# Antibody edits against a *Eubacterium ventriosum* FeS cluster biogenesis domain protein

This site asks one antibody to satisfy two surfaces: a helix mixing aliphatic and charged side chains, and largely polar strands and loops. Any polar group the binder covers needs a partner to replace the water it loses. Every structure and binding outcome here is computed rather than measured.

Target, an FeS cluster biogenesis domain-containing protein: MNIVEAKKLLDDAVKNERVVIFRLRNSSGKNLDVSFNGKITQVQVSENNITIYTTNEDDLVSFDYDYINGTNGKDYSKINFNTNDICLTVNIKH

Starting antibody Fv: VH: DVQLQQSGAELVRPGASVKLSCKASGYISKYDQIHWVKQTPVHGLEWIGAIYLYNGDTAYSQKFKGKATKTADKSSSTAYMELRSLTSEDSAVYYCTIMPPGYSGLDYWGQGTLVTVSS VL: DIVMTQSPKSMSMSVGERVTLSCKASENIGDYVSWYQQKPEQSPKLLIYGASTRHTGVPDRFTGSGSATDFTLTLSSVQAEDLADYYCGQFFRIPGTFGAGTKLELK

Predicted starting complex, target first:
């Protein structure tokens, strides 16, 4: 999965007014493990950054990543935005 | 349908500032983005930036940081763009336009505002 | 910044001829290309988005195609009212960027 595929999945989720699940964790999973959901409203891509806006007025998720992986499943898609130490995961139920 | 009404033509001196407006009417989502585009014969269409009506968040082309400041009034569905320290290179037609959430095209365009910087 | 390169710069056509306009992106943008028509002294008008989806009210003679880096806009049969400048643009990555345009003229 590359950034083009990731943006496509996220923009489709915006268009279809889907709620997504965010999970932010370090590689060990011991020091940082935060999860929340929200309906996403905008996706901005820049060089090595993804910024995702939600319906809560002041809420956004902005993450600088090194690489992307994930699965584009029929019923569920998972996008990991990775650094060496931290991963932002976005889960989209179709 | 959406309509974008832009403010009238401006004739200004170098060094001055101008504030352009773009009022949206019709069925717009608060999650629609207002984009600003500059047009000149020399450079064609140039994207300046966008403002998100919902929360006032902005994105700018690096070229226009410091030149352009965008604001919005949620209650009136009006976006503003102030251009500062005008030079002859700022003489252009300035458009506002809408991008719906999750889409990748500039859907509705205002009529444009001509800015002429003349000494 | 993603550079959008359009060709040709201009072309002269007769009514009824088939026209193909080219737009090339400097990097893979998937299907994140849009096409705009601008008639003299008018605002640009969205024709195609998502590489191939016609905007509401756009005649069937306009067809968008392509993916990744190479995109085309085809007019199957040019009409007199199609005299305009045509621009491609991308809003996949910030900053959004446009091609330099193709001017379509009638002979």
């Amino acid at each position: 999965m590359n950034i083009v595929e990731a943006k496509k999945l996220l923009d489709d989720a915006v268009k279809n007014e889907r709620v997504v699940i965010f999970r932010l964790r370090n590689s060990s999973g011991k020091n940082l493990d935060v999860s929340f959901n929200g309906k996403i409203t905008q996706v901005q891509v820049s060089e090595n950054n993804i910024t995702i806006y939600t319906t809560n007025e002041d809420d956004l998720v902005s993450f600088d990543y090194d690489y992307i992986n994930g699965t584009n499943g029929k019923d569920y898609s998972k996008i990991n935005f990775n650094t060496n130490d931290i991963c932002l995961t976005v889960n989209i139920k179709h | 349908d959406v309509q974008l009404q832009q403010s009238g033509a401006e004739l200004v001196r170098p060094g001055a500032s101008v504030k352009l407006s773009c009022k949206a009417s019709g069925y717009i989502s608060k999650y629609d983005q207002i984009h600003w585009v500059k047009q000149t014969p020399v450079h064609g269409l140039e994207w300046i930036g966008a403002i998100y009506l919902y929360n006032g968040d902005t994105a700018y082309s690096q070229k226009f940081k410091g030149k352009a400041t965008k604001t919005a009034d949620k209650s009136s569905s009006t976006a503003y763009m102030e251009l500062r320290s005008l030079t002859s290179e700022d003489s252009a037609v300035y458009y506002c336009t809408i991008m719906p959430p999750g889409y990748s095209g500039l859907d509705y365009w205002g009529q444009g505002t001509l800015v002429t910087v003349s000494s | 910044d993603i550079v959008m390169t359009q060709s040709p710069k201009s072309m002269s056509m007769s009514v009824g001829e088939r026209v193909t306009l080219s737009c090339k992106a400097s990097e893979n943008i998937g299907d994140y290309v849009s096409w705009y028509q601008q008639k003299p002294e008018q605002s640009p008008k969205l024709l195609i988005y998502g590489a191939s989806t016609r905007h509401t009210g756009v005649p069937d003679r306009f067809t968008g195609s392509g993916s990744a880096t190479d995109f085309t806009l085809t007019l199957s049969s040019v009409q007199a009212e199609d005299l305009a400048d045509y621009y491609c643009g991308q809003f996949f990555r910030i900053p959004g960027t446009f091609g330099a345009g193709t001017k379509l003229e009638l002979k």

Binder residues are marked HC (heavy chain) or LC (light chain); unmarked residues are the target's. Numbering is sequential along each chain. Each trial is compared with the parent sequence, the best design so far.

## Trial 1: CDR-H2 and CDR-L3

After HC Tyr54Phe and LC Arg93Thr, the binder shows a predicted gain in affinity. HC Phe54 gives up a hydrogen bond to the Thr55 backbone but still packs against Thr55 and Glu57, adding Asn56. LC Thr93 only grazes Val45, where arginine lay against Val45 and Ser46 and bonded to the latter's backbone. These changes, mostly losses, do not explain the gain. Both edits carry forward.

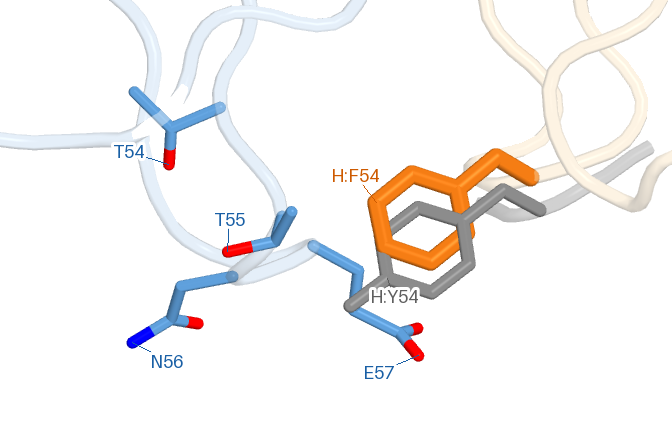
HC Tyr54Phe beside Thr55, Asn56 and Glu57, with the old side chain gray, the new one orange and target residues blue. The close-ups each come from a single predicted structure, whose polar contacts are dashed; a bond that most other predictions lack is treated as absent in the text.

## Trial 2: CDR-H3 and CDR-L3

Computed scoring places HC Pro101Arg with LC Phe92Tyr far below the parent sequence, with no reliable pose. LC Phe92 had covered Ile3, Val4 and Lys7, while HC Pro101 hardly met the target. A hydroxyl beside that nonpolar patch or the loss of proline's rigidity could be responsible.

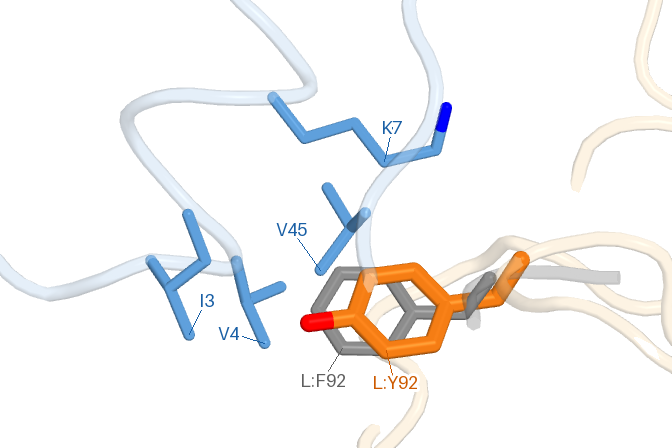
LC Phe92Tyr near Ile3, Val4, Lys7 and Val45.

## Trial 3: CDR-H2, CDR-H3 and CDR-L1

The variant with HC Asn55Arg, HC Asp57Pro, HC Gly102Lys and LC Tyr32Leu is predicted to lose much affinity, and its placement is uncertain. Leucine cannot reproduce LC Tyr32's hydrogen bonds to Asp11 and the Lys7 and Lys8 backbone, nor proline the bond from HC Asp57 to Tyr53. Either loss may contribute.

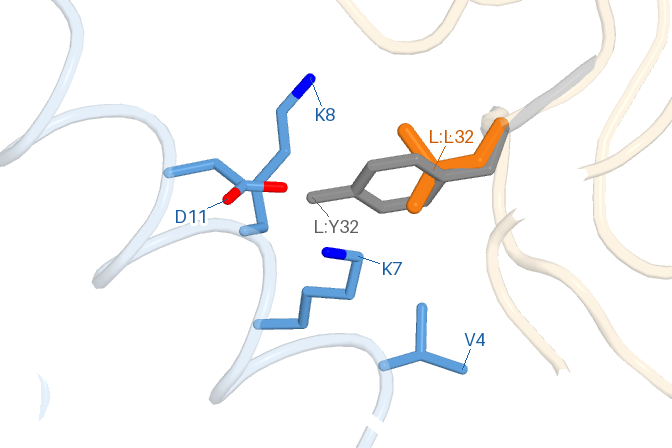
LC Tyr32Leu, overlaid on the earlier design's pose, near Lys7, Lys8 and Asp11.

## Trial 4: CDR-H3 and CDR-L3

After HC Gly102Thr and LC Ile94Val, predicted affinity is about level with the parent sequence, which stays. LC Val94 preserves the Gln44 packing and the backbone hydrogen bond with Val45. HC Thr102 settles against Val14 and Lys15, but HC Tyr103 leaves Lys15 and LC Tyr32 loses its bonds to the helix backbone, so the effects may cancel.

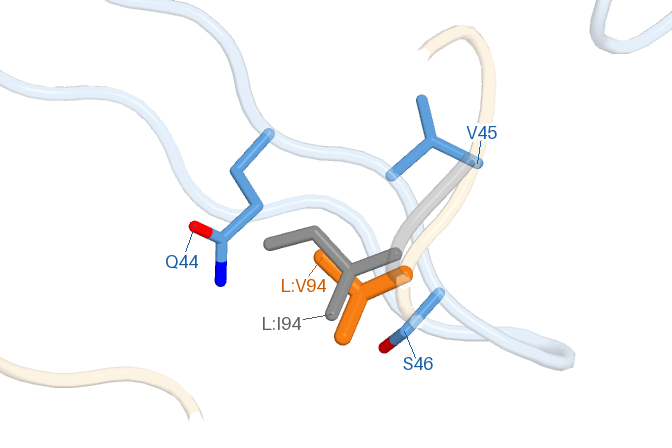
LC Ile94Val beside Gln44, Val45 and Ser46.

## Trial 5: The heavy-chain CDRs

Modelling ranks the combination of HC Tyr31Asp, HC Asn55Gly, HC Asp57Gly and HC Pro101Leu far below the parent sequence and finds no dependable pose. The edits remove the ring covering Thr41 and Thr55 and the side chain bonded to Tyr53. Two new glycines may also loosen CDR-H2.

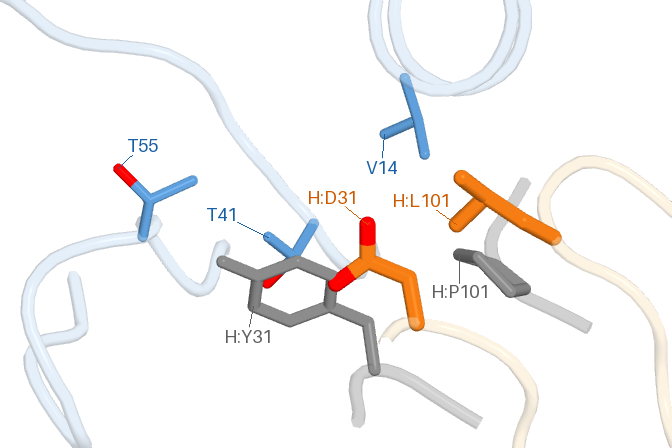
HC Tyr31Asp and HC Pro101Leu with Val14, Thr41 and Thr55.

## Trial 6: CDR-H1

The HC Tyr31Phe and HC Gln33Lys variant is expected to lose much affinity. HC Phe31 still meets Thr41 and Thr55, and HC Lys33 still meets Gln42. However, HC Asp57 loses its bond to Tyr53, and framework HC Lys74 its salt bridge with Glu57. A charge beside neutral Gln42 might shift the heavy chain, though neither edit is tested alone.

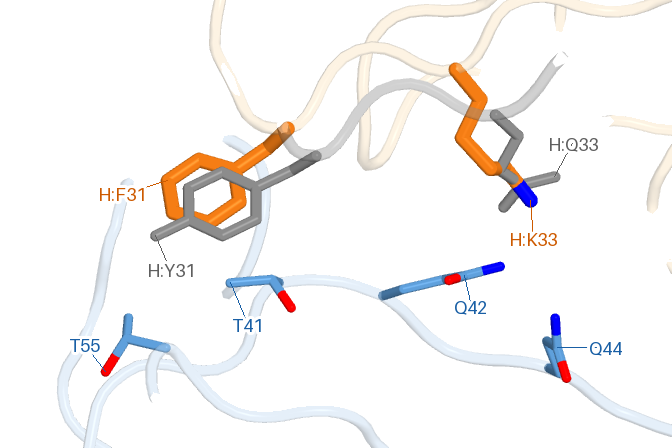
HC Tyr31Phe and HC Gln33Lys near Thr41, Gln42 and Thr55.

## Trial 7: CDR-H2 and CDR-L3

After HC Asp57His and LC Thr93Lys, the binder shows a computed gain in affinity. Histidine keeps the hydrogen bond and packing with Tyr53, and its ring also reaches Leu60. Lysine's long chain restores the Val45 and Ser46 packing that threonine lacked. Both plausibly help, and both enter the parent sequence.

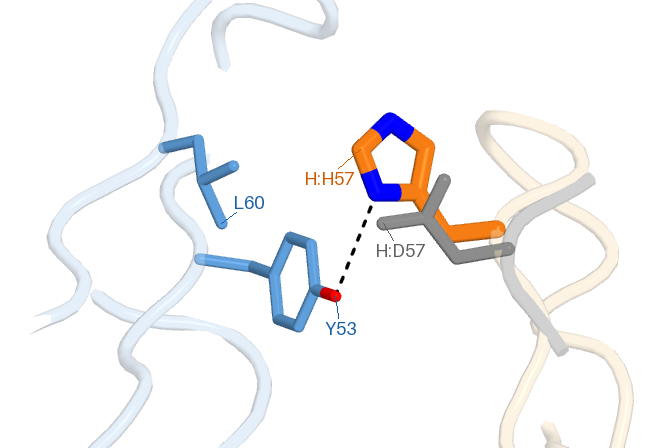
HC Asp57His beside Tyr53 and Leu60.

## Trial 8: CDR-H2 and CDR-L1

Computed scoring puts HC Tyr52Gln with LC Gly30Met far below the parent sequence, without a trustworthy pose. HC Tyr52 had bonded to Thr41 while resting on Gln42 and Tyr53, a double role that flexible glutamine probably cannot fill. Methionine also adds bulk where glycine just brushed Val4.

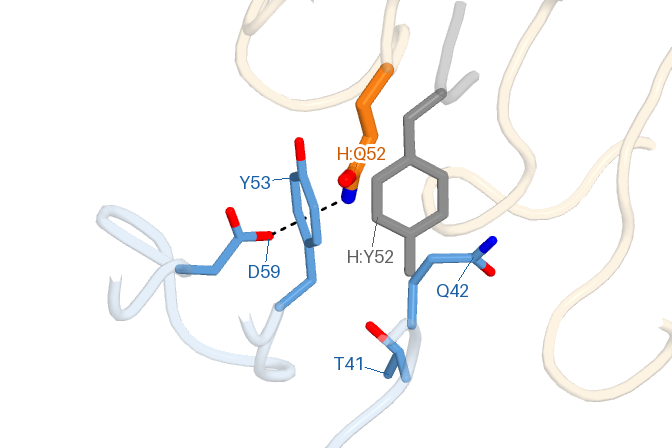
HC Tyr52Gln among Thr41, Gln42 and Tyr53.

## Trial 9: CDR-H3, CDR-L1 and CDR-L3

The variant with HC Gly102Phe, LC Tyr32Asn, LC Phe92Leu and LC Lys93Val is predicted to lose much affinity, and no convincing complex emerges. Both light-chain rings on the helix disappear, along with the lysine spanning Val45 and Ser46. Smaller side chains probably leave those surfaces poorly covered.

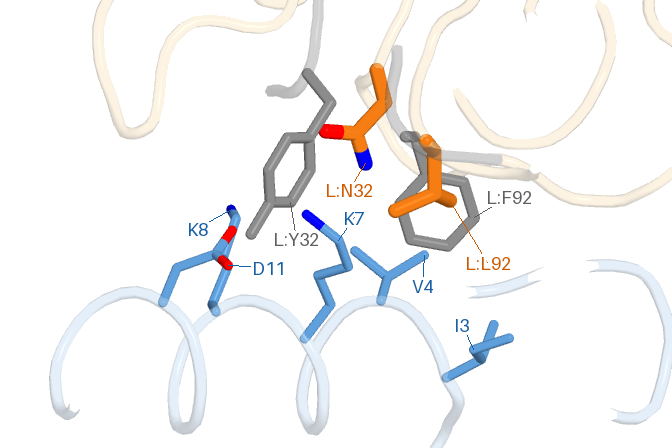
LC Phe92Leu and LC Tyr32Asn near Ile3, Val4, Lys7, Lys8 and Asp11.

## Trial 10: CDR-L3

After LC Phe92Tyr and LC Ile94Leu, the binder shows a predicted loss in affinity. LC Tyr92 keeps Val4 and Lys7 but loses Ile3. LC Leu94 keeps Gln44 but loses the backbone bond with Val45. Together, these conservative edits seem to unseat the loop.

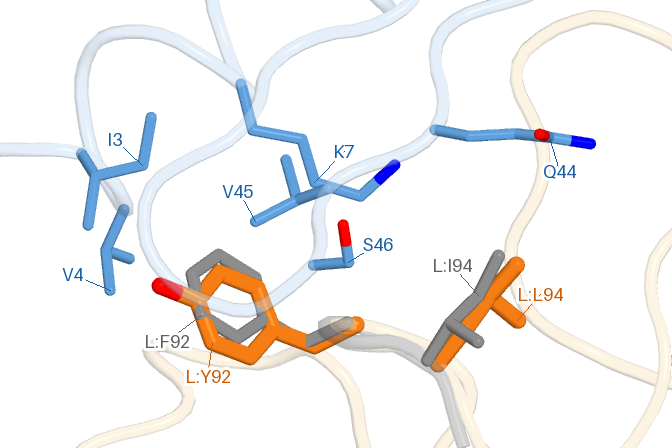
LC Phe92Tyr and LC Ile94Leu with Ile3, Val4, Lys7, Gln44 and Val45.

## Trial 11: CDR-H2 and CDR-L1

Modelling places HC Phe54Asp with LC Asn28Arg, LC Ile29Ala and LC Gly30Asp far below the parent sequence, leaving the pose unresolved. Aspartate replaces the ring against Thr55, Asn56 and Glu57, and may repel that glutamate. The light-chain positions had only skimmed Val4, but could matter for loop shape.

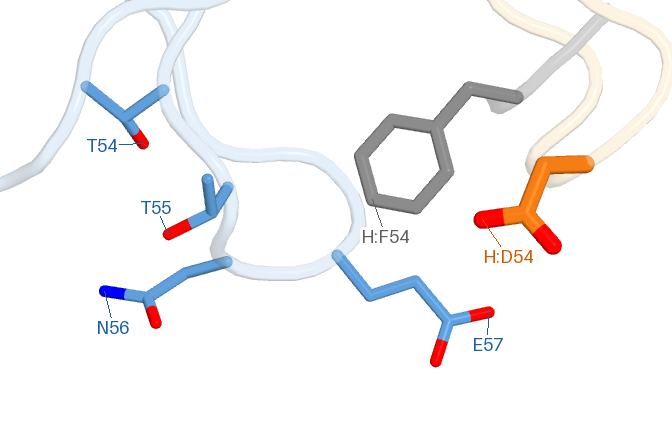
HC Phe54Asp near Thr55, Asn56 and Glu57.

## Trial 12: CDR-H1 and CDR-L1

The variant with HC Gln33Leu, LC Asn28Asp, LC Asp31Glu and LC Tyr32Met is expected to lose much affinity. LC Met32 still lies against Lys7 and Lys8 but makes none of tyrosine's hydrogen bonds, and LC Glu31 drops the Lys8 salt bridge despite its unchanged charge. HC Leu33 loses glutamine's bond to Gln42, and HC His57 its bond to Tyr53. A new HC Tyr31 backbone bond to Gln42 apparently cannot compensate.

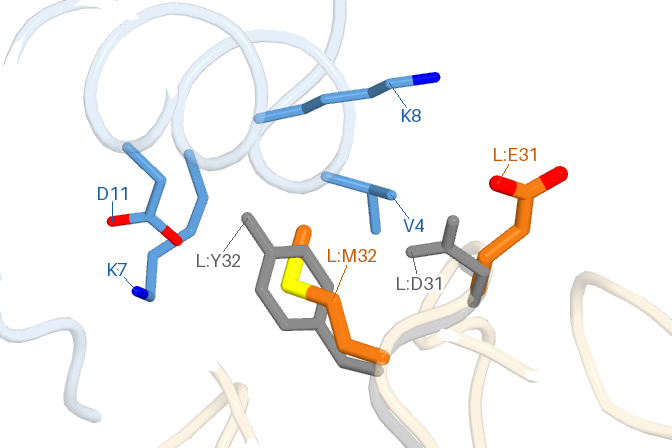
LC Tyr32Met and LC Asp31Glu beside Lys7, Lys8 and Asp11.

## Trial 13: CDR-H2 and CDR-L1

After HC Tyr52Val, HC Asn55Phe, HC Ala59Gly and LC Asp31Trp, predicted affinity falls below the parent sequence. HC Val52 loses Thr41 and Tyr53 and scarcely reaches Gln42, while tryptophan forfeits the Lys8 salt bridge. HC Phe55 meets Thr55 and Glu57, but HC Phe54 loses its contacts, suggesting the new ring merely displaces the old.

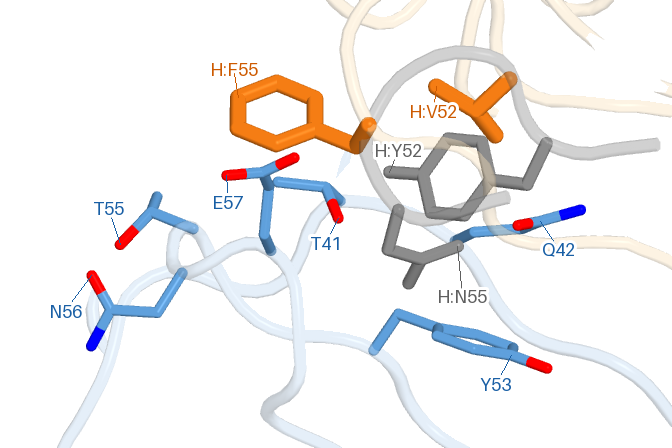
HC Asn55Phe and HC Tyr52Val with Thr41, Gln42, Tyr53, Thr55 and Glu57.

## Trial 14: CDR-H3 and CDR-L1

Computed scoring ranks HC Tyr103Lys with LC Gly30Asp far below the parent sequence. LC Asp30 gains Val4 packing and a Lys8 salt bridge. But HC Lys103 makes no lasting contact where tyrosine rested on Lys15, perhaps because like charges repel. The bonds from HC His57 to Tyr53 and LC Tyr32 to the Lys8 backbone also disappear.

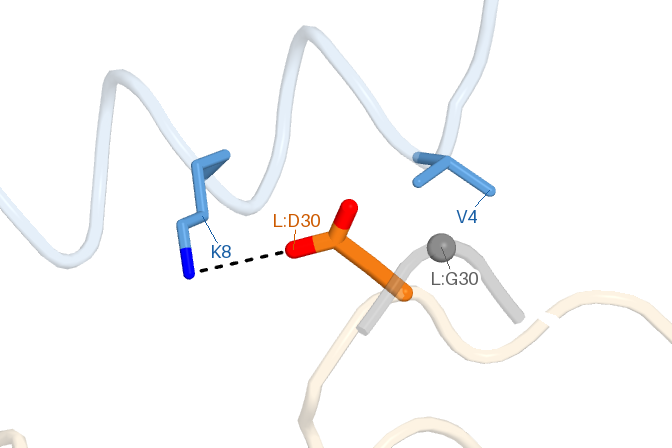
LC Gly30Asp beside Val4 and Lys8.

## Trial 15: CDR-H1, CDR-H3 and CDR-L3

The variant with HC Ile28Thr, HC Asp32Tyr, HC Met99Gln and LC Ile94Tyr is predicted to gain affinity, and all four edits carry forward. LC Tyr94 retains the Gln44 packing and Val45 backbone bond. The heavy-chain positions have no persistent target contact before or after, so the contacts leave this gain unexplained.

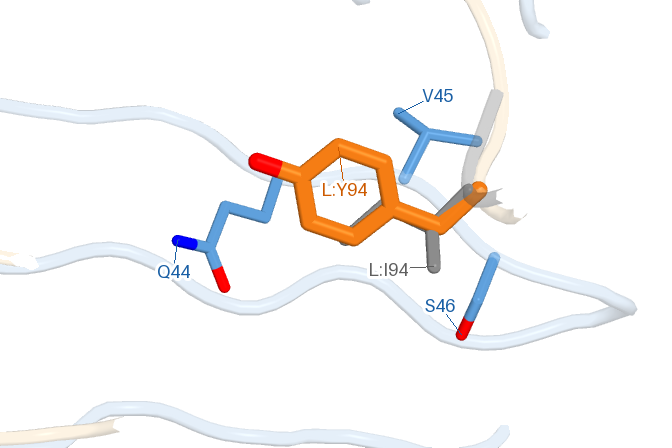
LC Ile94Tyr beside Gln44, Val45 and Ser46.

## What this target wants

The best design combines trials 1, 7 and 15. It has a confidently modelled interface and is predicted to bind far better than the start.

Final sequence: VH: DVQLQQSGAELVRPGASVKLSCKASGYTSKYYQIHWVKQTPVHGLEWIGAIYLFNGHTAYSQKFKGKATKTADKSSSTAYMELRSLTSEDSAVYYCTIQPPGYSGLDYWGQGTLVTVSS VL: DIVMTQSPKSMSMSVGERVTLSCKASENIGDYVSWYQQKPEQSPKLLIYGASTRHTGVPDRFTGSGSATDFTLTLSSVQAEDLADYYCGQFFKYPGTFGAGTKLELK

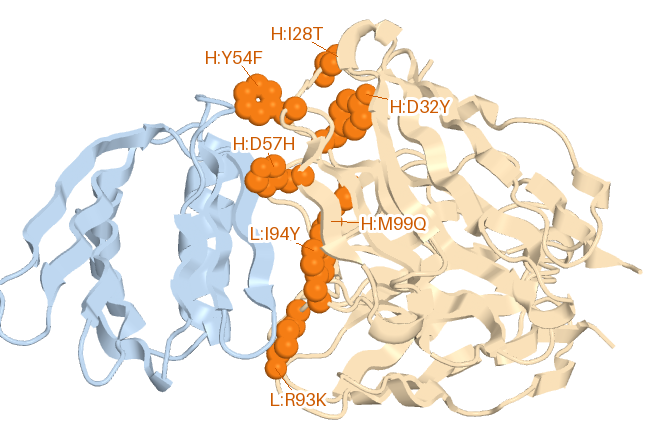
The final complex, with the target pale blue, the binder pale orange and side chains that differ from the start as orange spheres.

Because edits come in groups, preferences at single positions are inferences. On the helix, the predictions favor aromatic cover: LC Phe92 over Ile3, Val4 and Lys7, HC Tyr103 on Lys15, and LC Tyr32, which also hydrogen-bonds to Asp11. A short acid, LC Asp31, pairs with Lys8.

On the strands and loops, they favor HC Tyr52 bonded to Thr41, HC Gln33 to Gln42 and HC His57 to Tyr53, with rings at HC 31 and HC 54 and HC Lys74 opposite Glu57. LC 93 suits lysine, which reaches Glu47 in the final model. LC 94 accepts several side chains, provided, it seems, that its backbone bond with Val45 survives.

The predictions argue against shrinking the contacting rings, replacing them with charges, or keeping packing while sacrificing the bonds to Asp11, Gln42 and Tyr53.